Mutating a minibinder against a gamma-butyrobetaine hydroxylase-like domain

The target is a gamma-butyrobetaine hydroxylase-like N-terminal domain-containing protein from Pseudomonadota, and the sequence shown may be a single domain of it.

Target sequence: MNSASIQPVAVTDQRASQLLRIEWADGVISELPHSLLRTHCKCAECVAAQRAGQAVVQGSAITGIEMVGEHALNFKFADGHERGIFPWAYLRELGVA

The starting binder has 91 residues: QNLRFAGRRAEDDSVEDRLIDELQMALFAGDNRRAARTARRIRRRAIRRRDSRFADYAFQVGGIFRDEIRDPALIAEFAELERLLWLYARQ

Here is the predicted structure of the unmutated complex.
């Protein structure tokens, strides 16, 4: 069963601890470190850096969050990176570890 | 910052949102033909509208499954999306 249909109920950015907390409609709670989100960005810049063998910054705090349509979040990070788009299904997958 | 999601129904689905939804659903279902077709529709619309953000969104959706995608046509469509993003970056 894929998690593509899973929807968030609440998203709380816990800035002091640098955790993004997501409560899902099925009752699951995900707590995602900002650094995890930064290192798992799938934008074209991050993909190119990985292909070139460049190390990604170990972590960066989230400085901004916005909705992308109804189905994803975009994060702006303290290191200036702002292209990452994280669909709900991906955010849910990142919390399963 | 706190976001609450009271409404689970979206009344304002744009064409772009519906296409992204279709792509995600096809990818999660393993329906490679539907996913490739949808990615192509997204790319063509992004070209028509000069909408690199829309193409970027679709590319990143594919990134969730990049290691699991083995269908050549689907791989090619995501490569075309990436090429489009590269072309826009050179402006």

The site on the target includes the strand at V9–D13, the stretch from K42 to R51, the turn around G69 and E70, and the segment from R83 to Y90. Below, residues belong to the binder unless marked as the target's. All structures and binding effects are computed, not measured. Each design is built on and compared with the best so far, called the parent.

Problem: Say we put D13L into the binder. Is the prediction a gain, a loss or no real change in binding?

Solution: A loss. In the parent, loop residue D13 only grazes target E70 and H71. The leucine variant cannot be placed reliably on the target, so contacts offer no explanation.

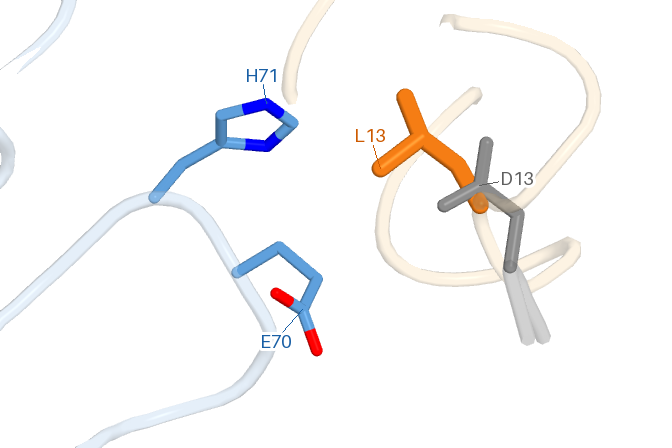
D13L near target E70 and H71, with the old side chain gray, the new one orange and target residues blue. Each close-up shows one of several predicted models, with close polar atoms joined by dashes; the text follows the consensus of the predictions, so the two can differ.

Problem: What do D13L and L85A together do to predicted affinity?

Solution: They raise it greatly. L13 now rests against target G69 and E70, and D21 gains a hydrogen bond to the target E70 backbone. In helix 4, L85 skims target A44, while A85 skims target A44 and R83. Since D13L alone loses ground, L85A makes the difference in this background, though its faint contacts do not show why. This design becomes the parent.

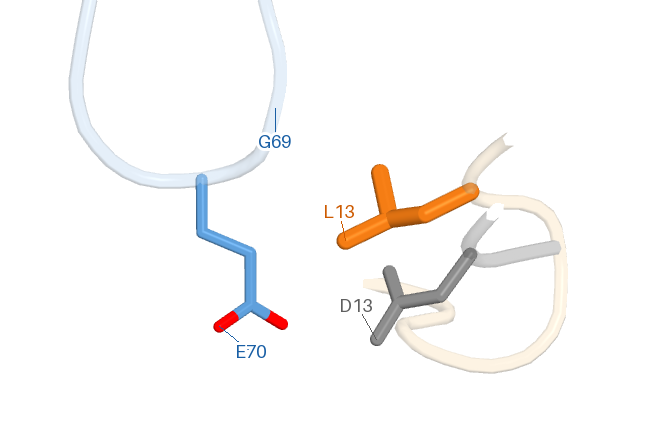
D13L beside target G69 and E70, with the old binder overlaid on the new pose.

Problem: Is the G63E variant predicted to bind worse than the parent?

Solution: No, better. G63 in helix 3 hardly reaches target K42, whereas glutamate packs against target V47. The added contact may help, as may glutamate's greater tendency to form a helix. The parent now carries D13L, G63E and L85A.

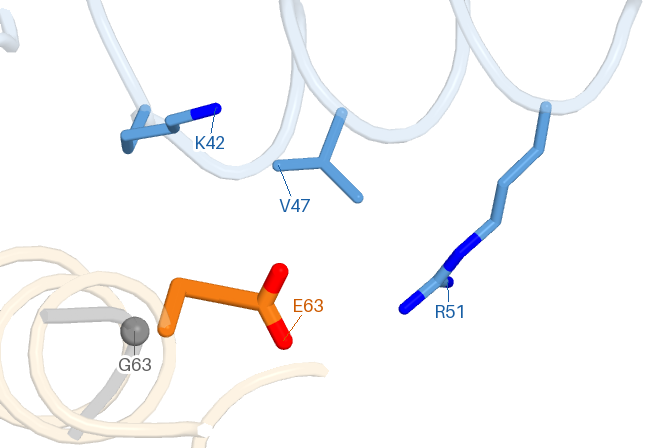
G63E with target K42, V47 and R51.

Problem: Is the variant with F5A and Y57A a weaker or stronger partner for the target?

Solution: Apparently neither, as modelled. Loop residue F5 lies against target P8, V9, A10, V11, M67 and W88, and alanine keeps only traces of that contact. In helix 3, A57 still meets target I85 but loses tyrosine's packing with target V68 and hydrogen bond to target N74. New contacts elsewhere may compensate. The parent stays.

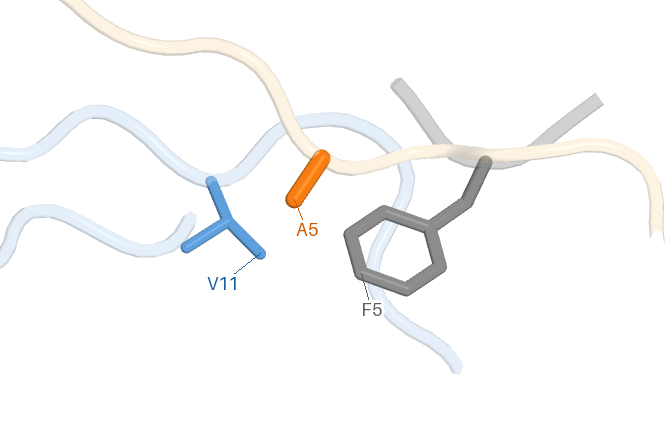
F5A near target V11, with the old binder overlaid on the new pose.

Problem: Suppose we introduce D56F. Gain, loss or no real change in computed binding?

Solution: A large loss. D56 in helix 3 touches target C43, hydrogen-bonds to the target A44 backbone and forms a salt bridge with target R83. Phenylalanine's bulky, uncharged side chain can make neither polar interaction, which may be why no dependable bound arrangement emerges.

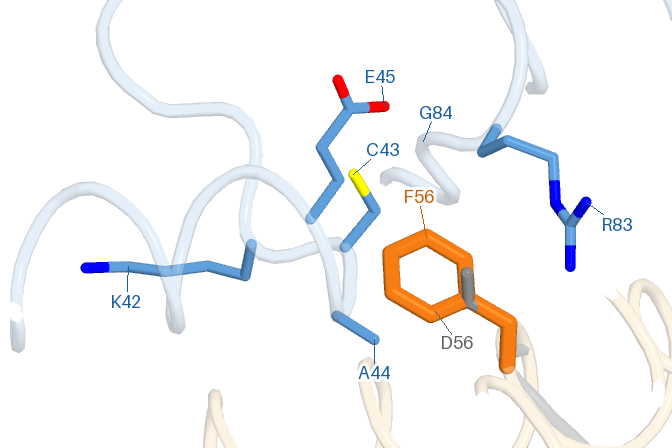
D56F overlaid on the parent's pose, among target C43, A44 and R83.

Problem: What does D17V do to expected affinity?

Solution: Nothing meaningful. D17 in helix 1 sits against target G69 and hydrogen-bonds to its backbone. Valine keeps the packing without the bond, suggesting that the bond is dispensable.

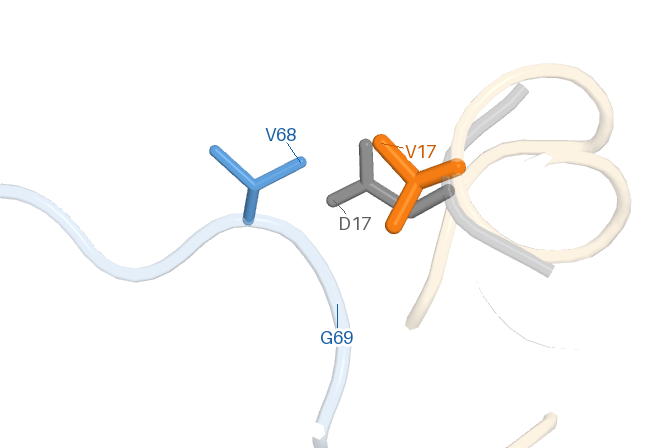
D17V beside target V68 and G69.

Problem: Is the D21N variant modelled as a worse binder than the parent?

Solution: Yes, it is worse. D21 in helix 1 fits against target G69, E70 and H71, bonding to the E70 backbone despite that residue's like charge. Asparagine keeps this bond and adds one to the target E70 side chain, but no longer packs with target G69. Aspartate's fit to the turn seems to outweigh any repulsion.

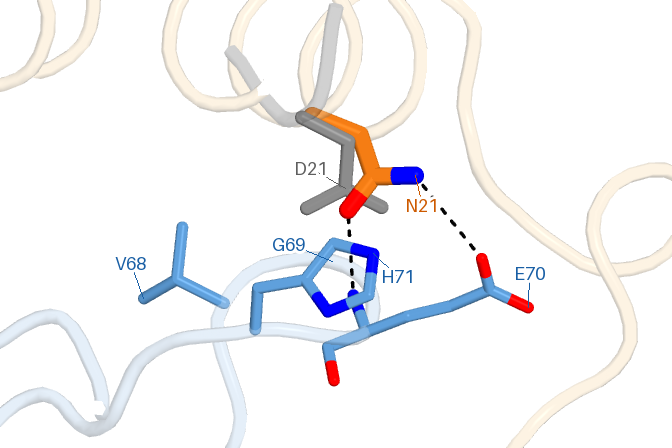
D21N with target V68, G69, E70 and H71.

Problem: Does Q60L make a weaker or stronger partner?

Solution: Much weaker, by prediction. Q60 in helix 3 nestles among target K42, C43, G84 and I85 and hydrogen-bonds to the backbone of target C43, R83 and I85. Leucine still packs there but has no amide, so it probably covers polar backbone groups without satisfying them.

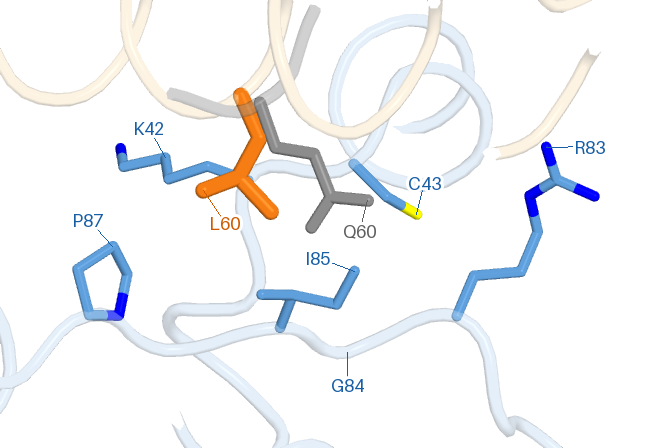
Q60L among target K42, C43, R83, G84, I85 and P87.

Problem: Say we make D21S. Is a gain, a loss or no real change in binding expected?

Solution: A loss. Serine preserves the hydrogen bond to the target E70 backbone but gives up aspartate's packing along target G69, E70 and H71. As with asparagine, that bond alone appears insufficient.

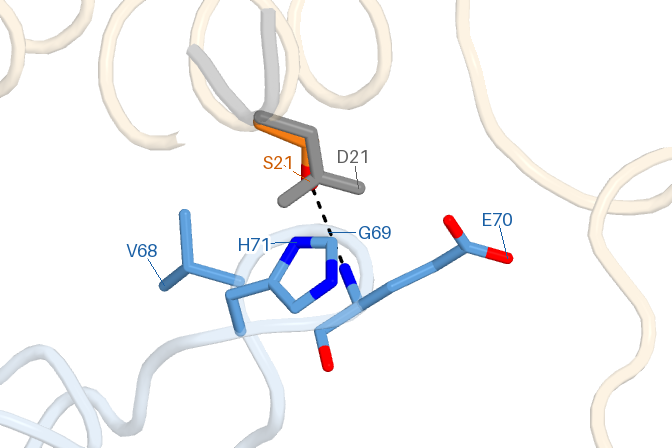
D21S with target V68, G69, E70 and H71.

Problem: What do Q1N and D56Y do to computed affinity?

Solution: They lower it sharply. In the parent, Q1 in the binder's strand pairs backbone to backbone with target D13, and D56 forms its salt bridge with target R83. The variant's placement is uncertain. The D56F result makes another aromatic ring at 56 the likelier cause, but this design does not separate the mutations.

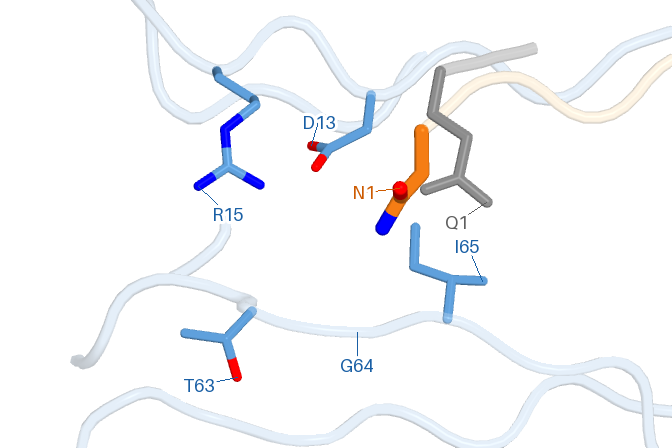
Q1N near target D13, R15 and I65.

Problem: Is the F65Q variant expected to bind worse than the parent?

Solution: No, it is about equivalent. Neither the parent's phenylalanine nor the glutamine holds a lasting target contact from this helix 3 position, so there seems little to lose.

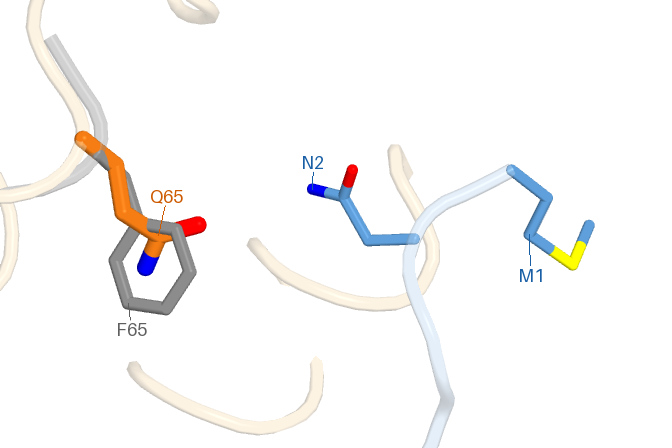
F65Q with target M1 and N2.

Problem: Is the L13A variant a weaker or stronger partner?

Solution: Neither, the prediction suggests. Leucine lies against target G69 and E70, while alanine makes no persistent contact. That packing therefore seems unnecessary in this parent, even though it arrived with a large improvement.

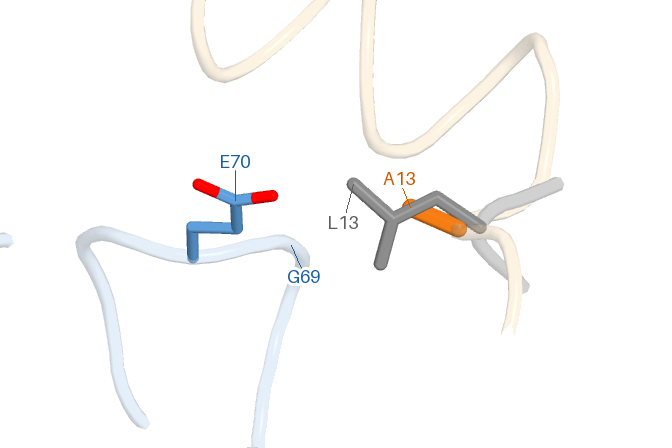
L13A beside target G69 and E70.

Problem: Suppose the binder carries R8N. Gain, loss or no real change in modelled binding?

Solution: No real change. Loop residue R8 hydrogen-bonds to the target G69 backbone, whereas the shorter asparagine merely brushes target E70. A bond from a long, flexible side chain may be worth little here.

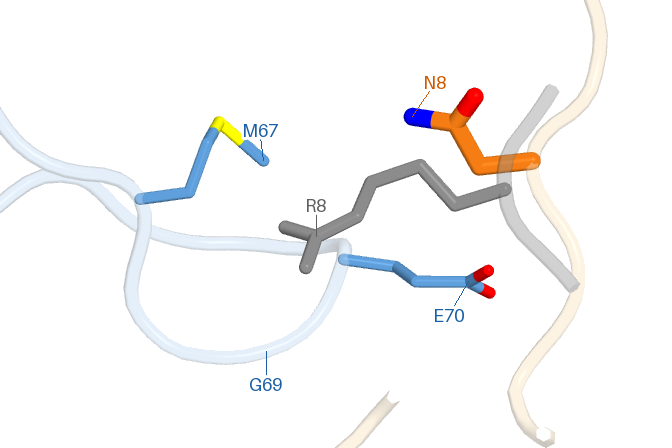
R8N near target M67, G69 and E70.

Problem: What do R4M and F59D do to predicted affinity?

Solution: They lower it. In the strand, R4 scarcely meets target V9, while methionine packs against target A10. In helix 3, F59 covers target C43, A44 and V47, and aspartate makes no sustained contact. Uncovering this nonpolar patch is a plausible cause, though neither mutation is tested alone.

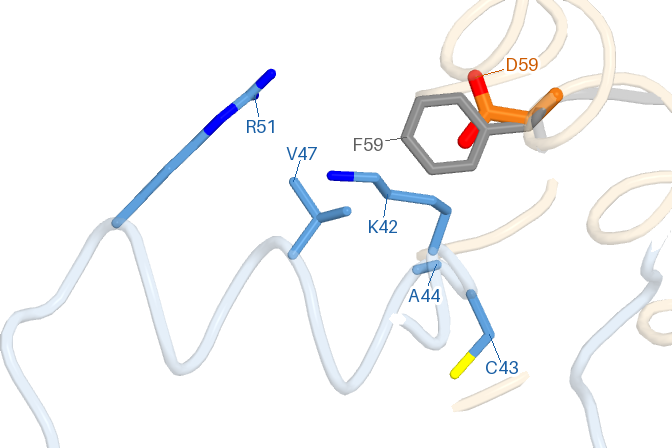
F59D with target C43, A44 and V47.

Problem: Is the Q1K variant computed to bind worse than the parent?

Solution: No, about the same. Lysine keeps glutamine's backbone hydrogen bond with target D13, an interaction that should depend little on the side chain. This fits the suspicion that D56Y, more than Q1N, caused their joint loss.

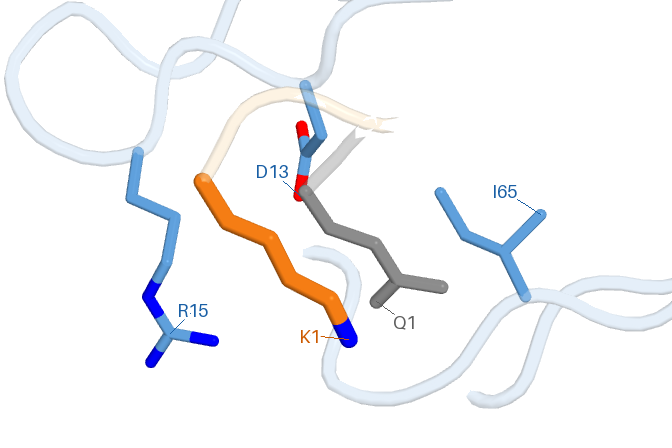
Q1K near target D13, R15 and I65.

Problem: Does E63M give a weaker or stronger partner?

Solution: Apparently neither, in the prediction. Methionine leans on target V47 just as glutamate does. The advantage over glycine therefore probably comes from packing or helix stability rather than charge.

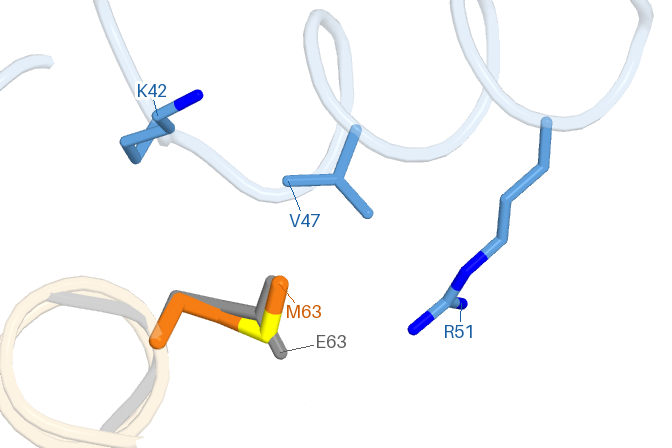
E63M with target K42, V47 and R51.

Problem: Say we combine F28Q and Y57D. Gain, loss or no real change in expected binding?

Solution: No real change. F28 in helix 1 contacts target M1, N2, S3 and A89, while glutamine only skirts that area. D57 retains packing with target I85 but loses target V68 and N74, as A57 did. The contacts do not explain why these losses cost so little.

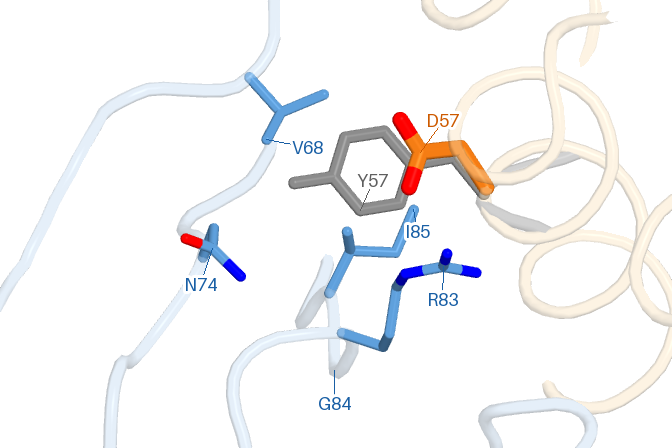
Y57D among target V68, N74 and I85.

Problem: What does Q24I do to modelled affinity?

Solution: It raises it. Q24 in helix 1 packs against target P87, and isoleucine spans both target P87 and H71. F65 also settles against target P87. A branched, nonpolar side chain probably suits these rings better than an amide does. Q24I is kept.

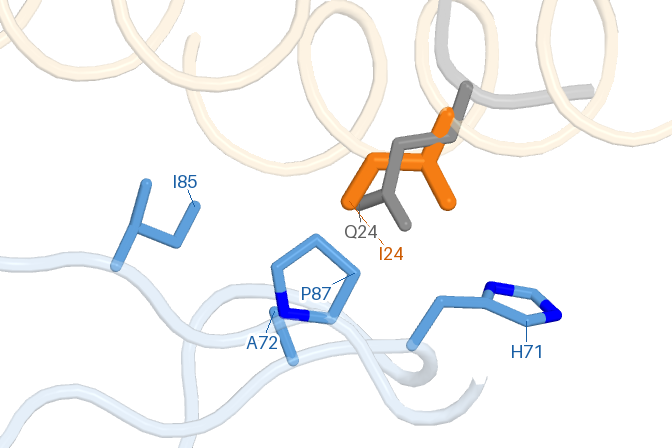
Q24I among target H71, A72, I85 and P87.

The best design carries D13L, Q24I, G63E and L85A. It is predicted to bind far better than the start, with a confidently modelled interface.

Final sequence: QNLRFAGRRAEDLSVEDRLIDELIMALFAGDNRRAARTARRIRRRAIRRRDSRFADYAFQVGEIFRDEIRDPALIAEFAELERLAWLYARQ

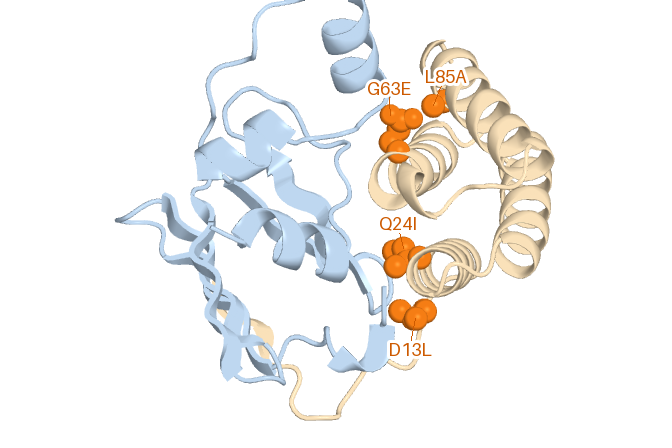
The final complex, with the target pale blue, the binder pale orange and side chains that differ from the start as orange spheres.

The predictions favor a binder whose helix 3 meets the target's polar groups precisely: aspartate at 56 for target R83 and the A44 backbone, and glutamine at 60 for the backbone of target C43, R83 and I85. Nearby, they favor a side chain at 63 that reaches target V47, either glutamate or methionine, and probably a large nonpolar residue at 59. On helix 1 they prefer aspartate at 21 against the target's G69–H71 turn and isoleucine at 24 against target H71 and P87. Alanine is favored over leucine at 85, at least alongside L13.

Positions 1, 5, 8, 17, 28, 57 and 65 each tolerate a substitution, and alanine can replace leucine at 13. The choices to avoid, by these predictions, are aromatic rings at 56, leucine at 60, asparagine or serine at 21, glycine at 63, D13L without L85A, and probably aspartate at 59.